# Side-chain changes in a minibinder against a Sphingobacterium DUF4286 family protein

The target is a DUF4286 family protein from Sphingobacterium.

Target sequence: MFLYNVSIIMEDTAHDSLLSWIKGHIQRHEAHDIKLLKMLDTPHEGQTYCLQVLVSNQDEIVKFQQEVLQEIQTLLGAEYAEKAFIFDSTMQYIDQV

Starting binder sequence: NLTWDEQVDLIKSTARETRRRVREAFGADDAAAGSANLLVQMRADDGTIELTLIAYGLTDEQKAQASAIFNEVARELLAAQ

Predicted structure:
Amino acid sequence: MFLYNVSIIMEDTAHDSLLSWIKGHIQRHEAHDIKLLKMLDTPHEGQTYCLQVLVSNQDEIVKFQQEVLQEIQTLLGAEYAEKAFIFDSTMQYIDQV
Amino acid sequence: NLTWDEQVDLIKSTARETRRRVREAFGADDAAAGSANLLVQMRADDGTIELTLIAYGLTDEQKAQASAIFNEVARELLAAQ
């Protein structure tokens, strides 16, 4: 079991419009069960939000990237250049002992 | 190994400098395309970072030129870390 995380840093001037779009985009993709989180107490300027999905394998990550992430990437490059910055990472779920 | 703040500074610097150099290289007629159709993304797994240039709506020649500029910028800024 893996957690695929996408973090987006938004400058204050981009915040309201970009967050509103992301919420709508998540709603249009309910099948992916996407969790939206806000990072608290970040040491850098702007606000950081995370989109997270639980996946079983790499194929499910690729599916999420193709179906959900590509449109976000296109939007950021076209309309939010230098106003939003994007990171991704994959974490493995560790059984509790 | 880069801290989160250093990673944030790196992606911002890489994106800004890449876009600046691409605008200069494409010239006046194509500068808007070169500045508006590029995104730098960072992947950070297990302490390893990877910067990737994502390009949309560019010709193959423009993508090759933008990629060459991006690789030069990324190499310079990573070496400065």
């Amino acid at each position: 079991m893996f957690l695929y995380n996408v973090s987006i840093i938004m400058e204050d001037t981009a915040h309201d419009s970009l967050l509103s779009w992301i919420k709508g985009h998540i709603q249009r993709h309910e099948a992916h069960d996407i969790k939206l989180l806000k990072m608290l107490d970040t040491p850098h300027e702007g606000q950081t939000y995370c989109l997270q999905v639980l996946v079983s394998n790499q194929d499910e990550i690729v599916k999420f990237q193709q179906e959900v992430l590509q449109e976000i990437q296109t939007l950021l490059g076209a309309e939010y250049a230098e106003k939003a910055f994007i990171f991704d990472s994959t974490m493995q779920y560790i059984d509790q002992v | 190994n880069l801290t989160w703040d250093e990673q944030v500074d790196l992606i911002k610097s890489t994106a800004r400098e890449t876009r600046r150099r691409v605008r200069e290289a494409f010239g006046a007629d194509d500068a808007a395309a070169g500045s508006a159709n590029l995104l730098v993304q960072m992947r950070a797994d297990d302490g390893t970072i990877e910067l990737t240039l994502i390009a949309y709506g560019l010709t193959d020649e423009q993508k090759a030129q933008a990629s060459a500029i991006f690789n030069e910028v990324a190499r310079e800024l990573l070496a400065a870390q």

All structures and outcomes here are predicted by a model, and none is measured in an experiment.

## 1. R19N/L38S/A44K/D45T

The first candidate, R19N/L38S/A44K/D45T, has much weaker predicted binding than the starting design, which remains the reference. Binder N19 trades a salt bridge with target E82 for a hydrogen bond and loses target A81. On the binder's first strand, S38 gives up a marginal contact, K44 keeps its backbone hydrogen bond to target D88, and T45 loses both target S89 and the bond to the T90 backbone. No single change can be blamed.

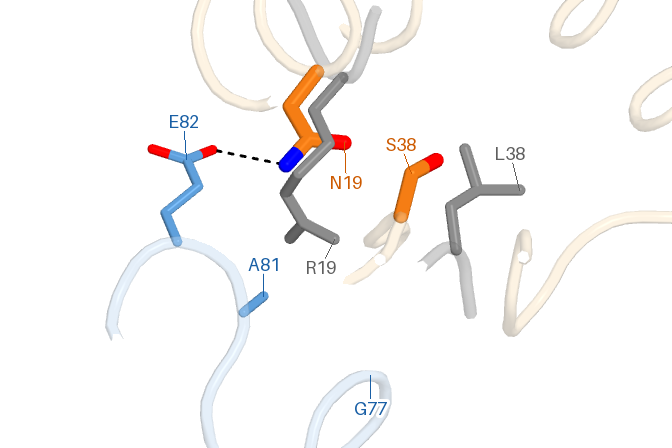
R19N and L38S near target G77, A81 and E82, with old side chains in gray, new ones in orange and target residues in blue. Each close-up shows one of several predicted models, with close polar atoms joined by dashes; the text goes by what most predictions agree on, which may be fewer bonds.

## 2. A44V

A44V is favored by the calculation and becomes the reference. Alanine and valine make the same backbone hydrogen bond to target D88, so the contacts do not explain the gain. Branched valine suits β-strands and may steady the binder strand where it pairs with the target.

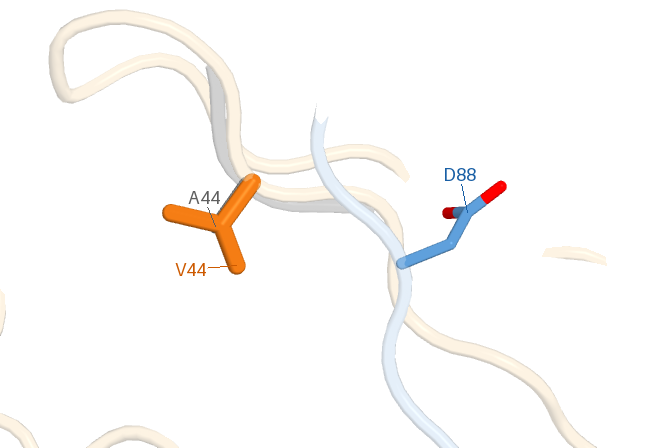
A44V beside target D88.

## 3. M42L

M42L underperforms the reference in silico and is dropped. Like methionine, leucine at this strand position rests against target F87 and forms backbone hydrogen bonds with I86 and D88. No lost contact accounts for the result, though the longer, more flexible methionine may fit the aromatic ring better.

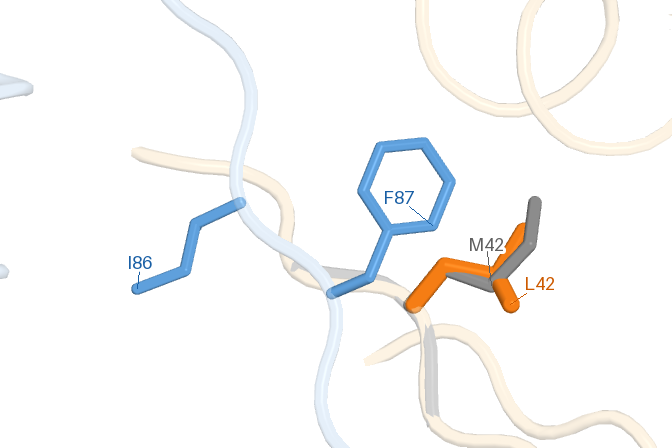
M42L beside target I86 and F87.

## 4. W4Y

With W4Y, in the first helix, the binder is less likely to bind, by the model, so tryptophan stays. Its indole lies against target I9, P43, H44 and F87 and hydrogen-bonds to H44. Tyrosine retains only P43 and adds a hydrogen bond to target T48, which apparently cannot replace the broad nonpolar coverage of the larger ring.

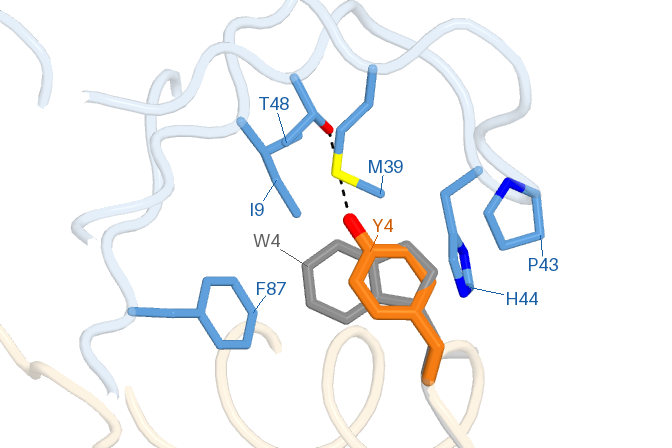
W4Y among target I9, P43, H44, T48 and F87.

## 5. V8T/A36I/I54V/Y56E

The calculation disfavors V8T/A36I/I54V/Y56E, and the reference stands. Binder T8 keeps target I9 but loses H44, while I36, in the second helix, loses a backbone hydrogen bond to target A78. Binder V54 still meets target Q73, whereas the loop residue E56 leaves Q73 and hydrogen-bonds to target T74. New contacts elsewhere, including binder N37 against target G77 and A78, seem not to offset these losses.

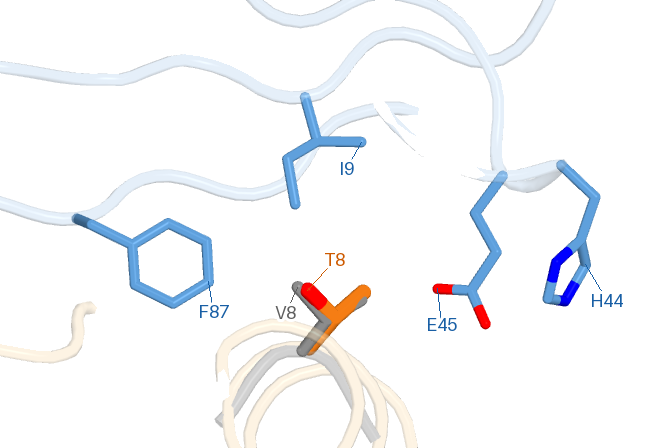
V8T near target I9, H44, E45 and F87.

## 6. N37K

N37K leaves predicted binding about the same and is not adopted. Neither residue at this second-helix position makes a lasting contact with the target, which probably explains why the added charge matters little.

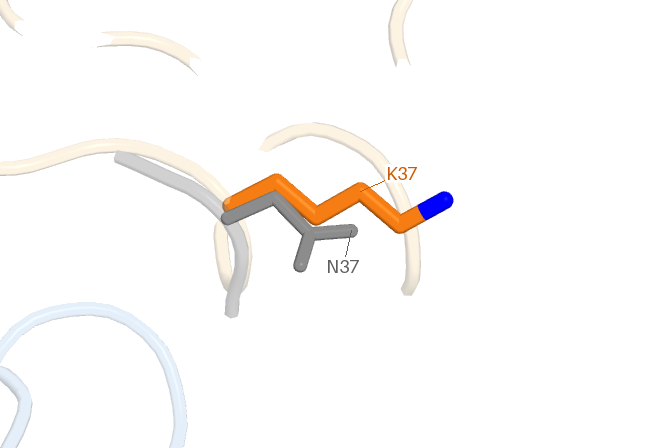
N37K, with no target residue near enough to be drawn.

## 7. R16L/R19L/Q41E/R43G

R16L/R19L/Q41E/R43G is strongly disfavored by the calculation and is discarded. The model cannot place this candidate reliably, so only the old contacts offer clues. In the reference, binder R16 and R19 form salt bridges with target E82, binder R43 forms one with target D88, and binder Q41 hydrogen-bonds to target Q73 and D88. Removing the arginines while adding a carboxylate plausibly suits this acidic surface poorly.

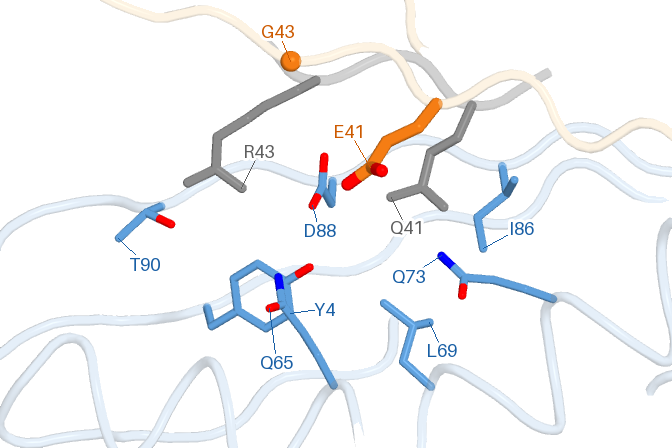
Q41E and R43G, overlaid on the reference pose, near target Q73, I86, D88 and T90.

## 8. D5E/T14V/A15T/R43H

D5E/T14V/A15T/R43H outperforms the reference in silico and replaces it, carrying A44V along. In the binder's first helix, T15 gains a contact with target F85 that alanine lacks, E5 only grazes target P43 where aspartate sits against it, and position 14 still has no stable partner. On the strand, H43 stays against target D88, exchanging a salt bridge for a hydrogen bond. Fuller coverage of F85 is a plausible source of the gain, but none of these changes is tested alone.

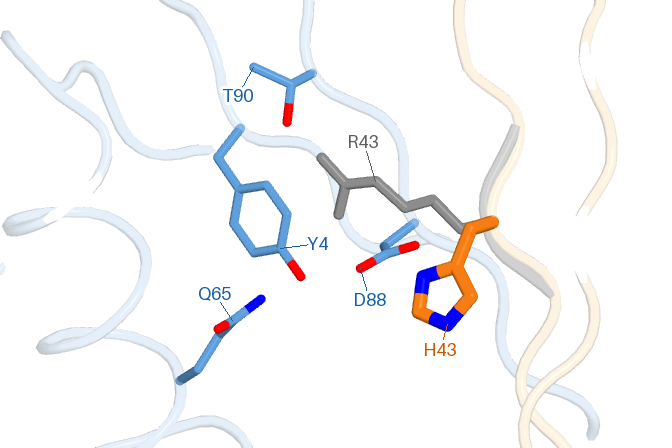
R43H near target Y4, Q65, D88 and T90.

## 9. D45N

By the model, D45N is about as likely to bind as the new reference, which is retained. Both residues hydrogen-bond to the backbone of target T90, suggesting that this strand position does not need a negative charge.

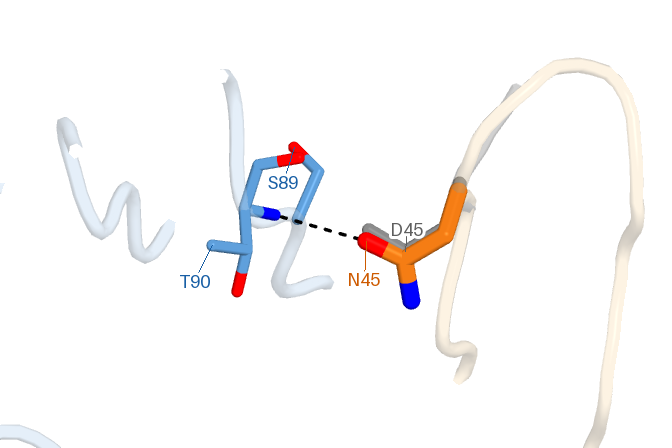
D45N beside target S89 and T90.

## 10. I11L

Predicted binding is weaker with I11L, and the change is rejected. Isoleucine reaches from the first helix to both target F85 and F87, but leucine meets only F85, and binder W4 also loses target I9. Since the two side chains are isomers, the fit to this aromatic patch appears to depend on where they branch.

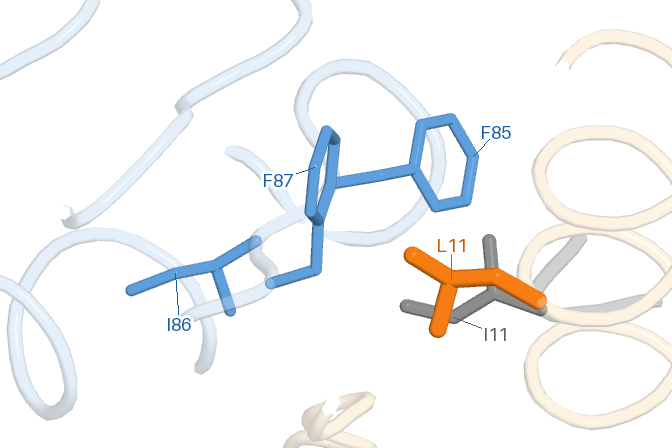
I11L beside target F85, I86 and F87.

## 11. Q7E/R16K/L38Q/Q41Y

Q7E/R16K/L38Q/Q41Y underperforms by a wide margin in silico and is set aside. Its position on the target is uncertain. In the reference, binder Q7 and L38 only brush the target and R16 lies against target E82, while binder Q41 bridges target Q73 and D88 with hydrogen bonds. A bulky tyrosine may disrupt that bridge, although the other changes could contribute.

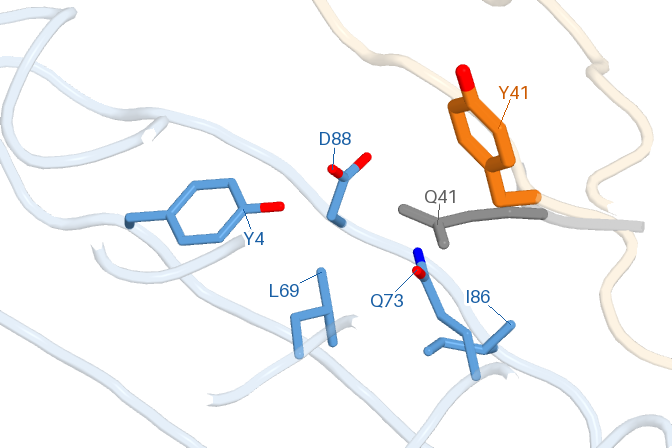
Q41Y, superimposed on the reference pose, near target L69, Q73, I86 and D88.

## 12. A36V/L38F/Q41F/Y56G

The model rates A36V/L38F/Q41F/Y56G far less likely to bind, leaving the reference in place. Binder F41 contacts target L69, Q73, I86 and D88 but cannot make glutamine's side-chain hydrogen bonds. Binder G56 loses the tyrosine's packing and hydrogen bond at target T74, and positions 36 and 38 have little contact before or after. Binder D45 also comes near the like-charged target D88. The wider reach of F41 apparently fails to compensate.

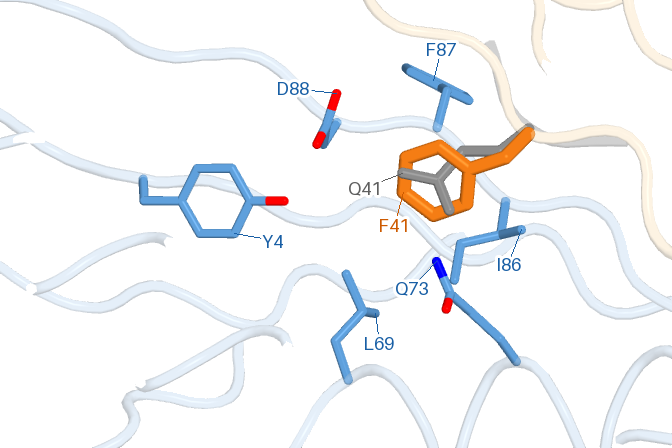
Q41F among target L69, Q73, I86 and D88.

## 13. T15D/L39R/Q41N/M42K

For T15D/L39R/Q41N/M42K, predicted binding is much weaker, and nothing is carried forward. No dependable complex emerges. In the reference, binder T15 and M42 cover target F85 and F87 respectively, and binder L39 nestles among target Q73, L76, G77 and I86. Burying charges at these largely nonpolar sites is probably costly, and the shorter N41 may not span target Q73 and D88.

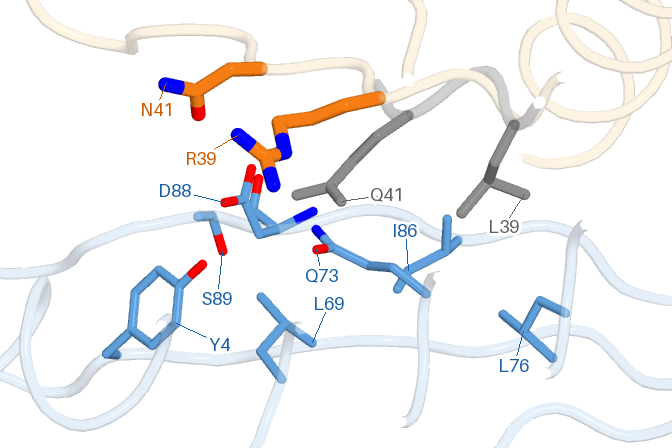
L39R and Q41N, placed on the reference pose, near target Q73, L76, I86 and D88.

## 14. W4Q/I11V/L39K/I54V

The calculation heavily disfavors W4Q/I11V/L39K/I54V, so the reference is unchanged. Again the model settles on no trustworthy arrangement. The changes shrink binder W4 and I11, which together cover target I9, P43, F85 and F87, and trim binder I54 beside target Q73. They also put a charge where binder L39 meets target L76 and I86. A combined loss of hydrophobic packing is the likely cause.

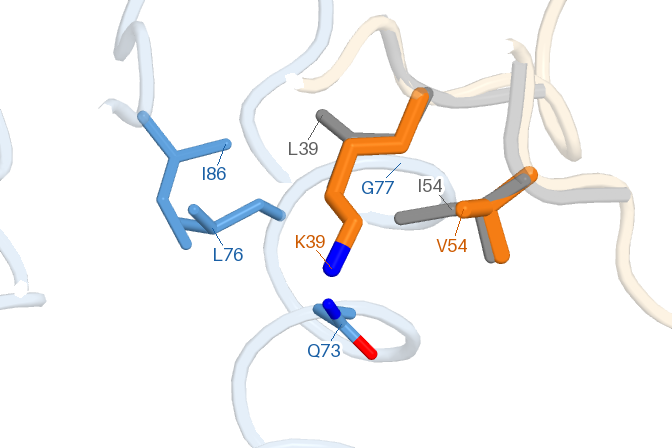
L39K and I54V, overlaid on the reference pose, near target Q73, L76, G77 and I86.

## 15. R19N

R19N alone performs on a par with the reference in silico and is not kept. Asparagine stays against target E82, with a hydrogen bond replacing the salt bridge. This suggests that the first candidate's large decline owes more to its other changes, although the background sequence now differs.

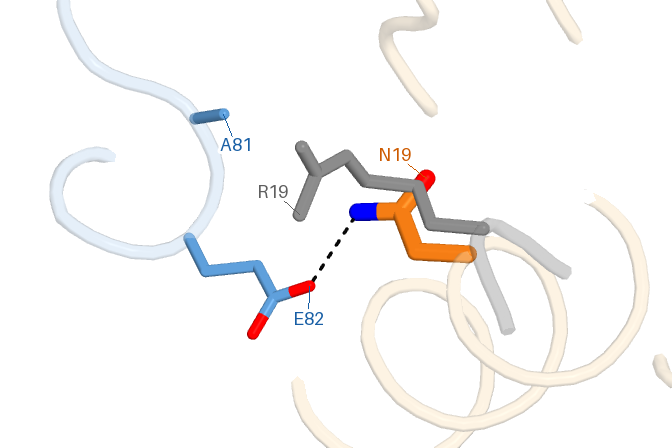
R19N beside target A81 and E82.

## 16. R16Y

R16Y is neither favored nor disfavored by the calculation, and arginine remains. Tyrosine keeps this helix position's contact with target E82 and adds target F85, while binder R23 gains a salt bridge to E82. The extra contacts bring no clear predicted benefit.

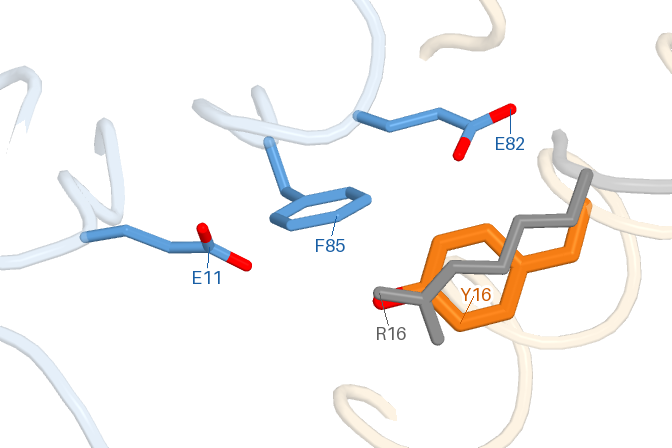
R16Y near target E11, E82 and F85.

## The final design and what the predictions favor

The best design is candidate 8, which carries D5E/T14V/A15T/R43H/A44V and has much stronger predicted binding than the starting design.

Final binder sequence: NLTWEEQVDLIKSVTRETRRRVREAFGADDAAAGSANLLVQMHVDDGTIELTLIAYGLTDEQKAQASAIFNEVARELLAAQ

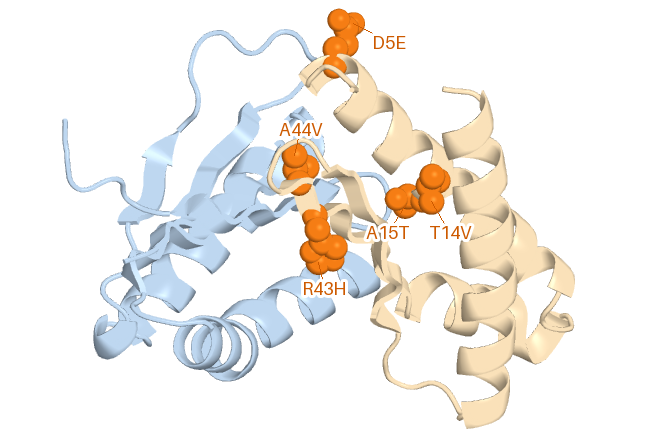
The final complex, with the target in pale blue, the binder in pale orange and side chains that differ from the start as orange spheres.

The predictions favor a binder strand that pairs with the backbone of target I86 and D88 through positions 42 and 44, with methionine preferred to leucine at 42 and valine to alanine at 44. Alongside it, the binder's first helix covers the patch formed by target I9, P43, H44, F85 and F87, using W4, V8, I11, K12 and T15. Nonpolar size and shape seem to matter here, since even W4Y and I11L weaken predicted binding.

The model also appears to prefer a hydrophobic residue at binder position 39, a glutamine at 41 to bridge target Q73 and D88, and a tyrosine at 56 against target T74, though this evidence comes only from combined changes. Other polar contacts are more forgiving: the binder tolerates tyrosine at 16 and asparagine at 19 or 45, and the final design holds target D88 with H43 in place of arginine. The predictions argue against shrinking the hydrophobic anchors, placing charges against the target's nonpolar residues, and combinations that replace binder Q41.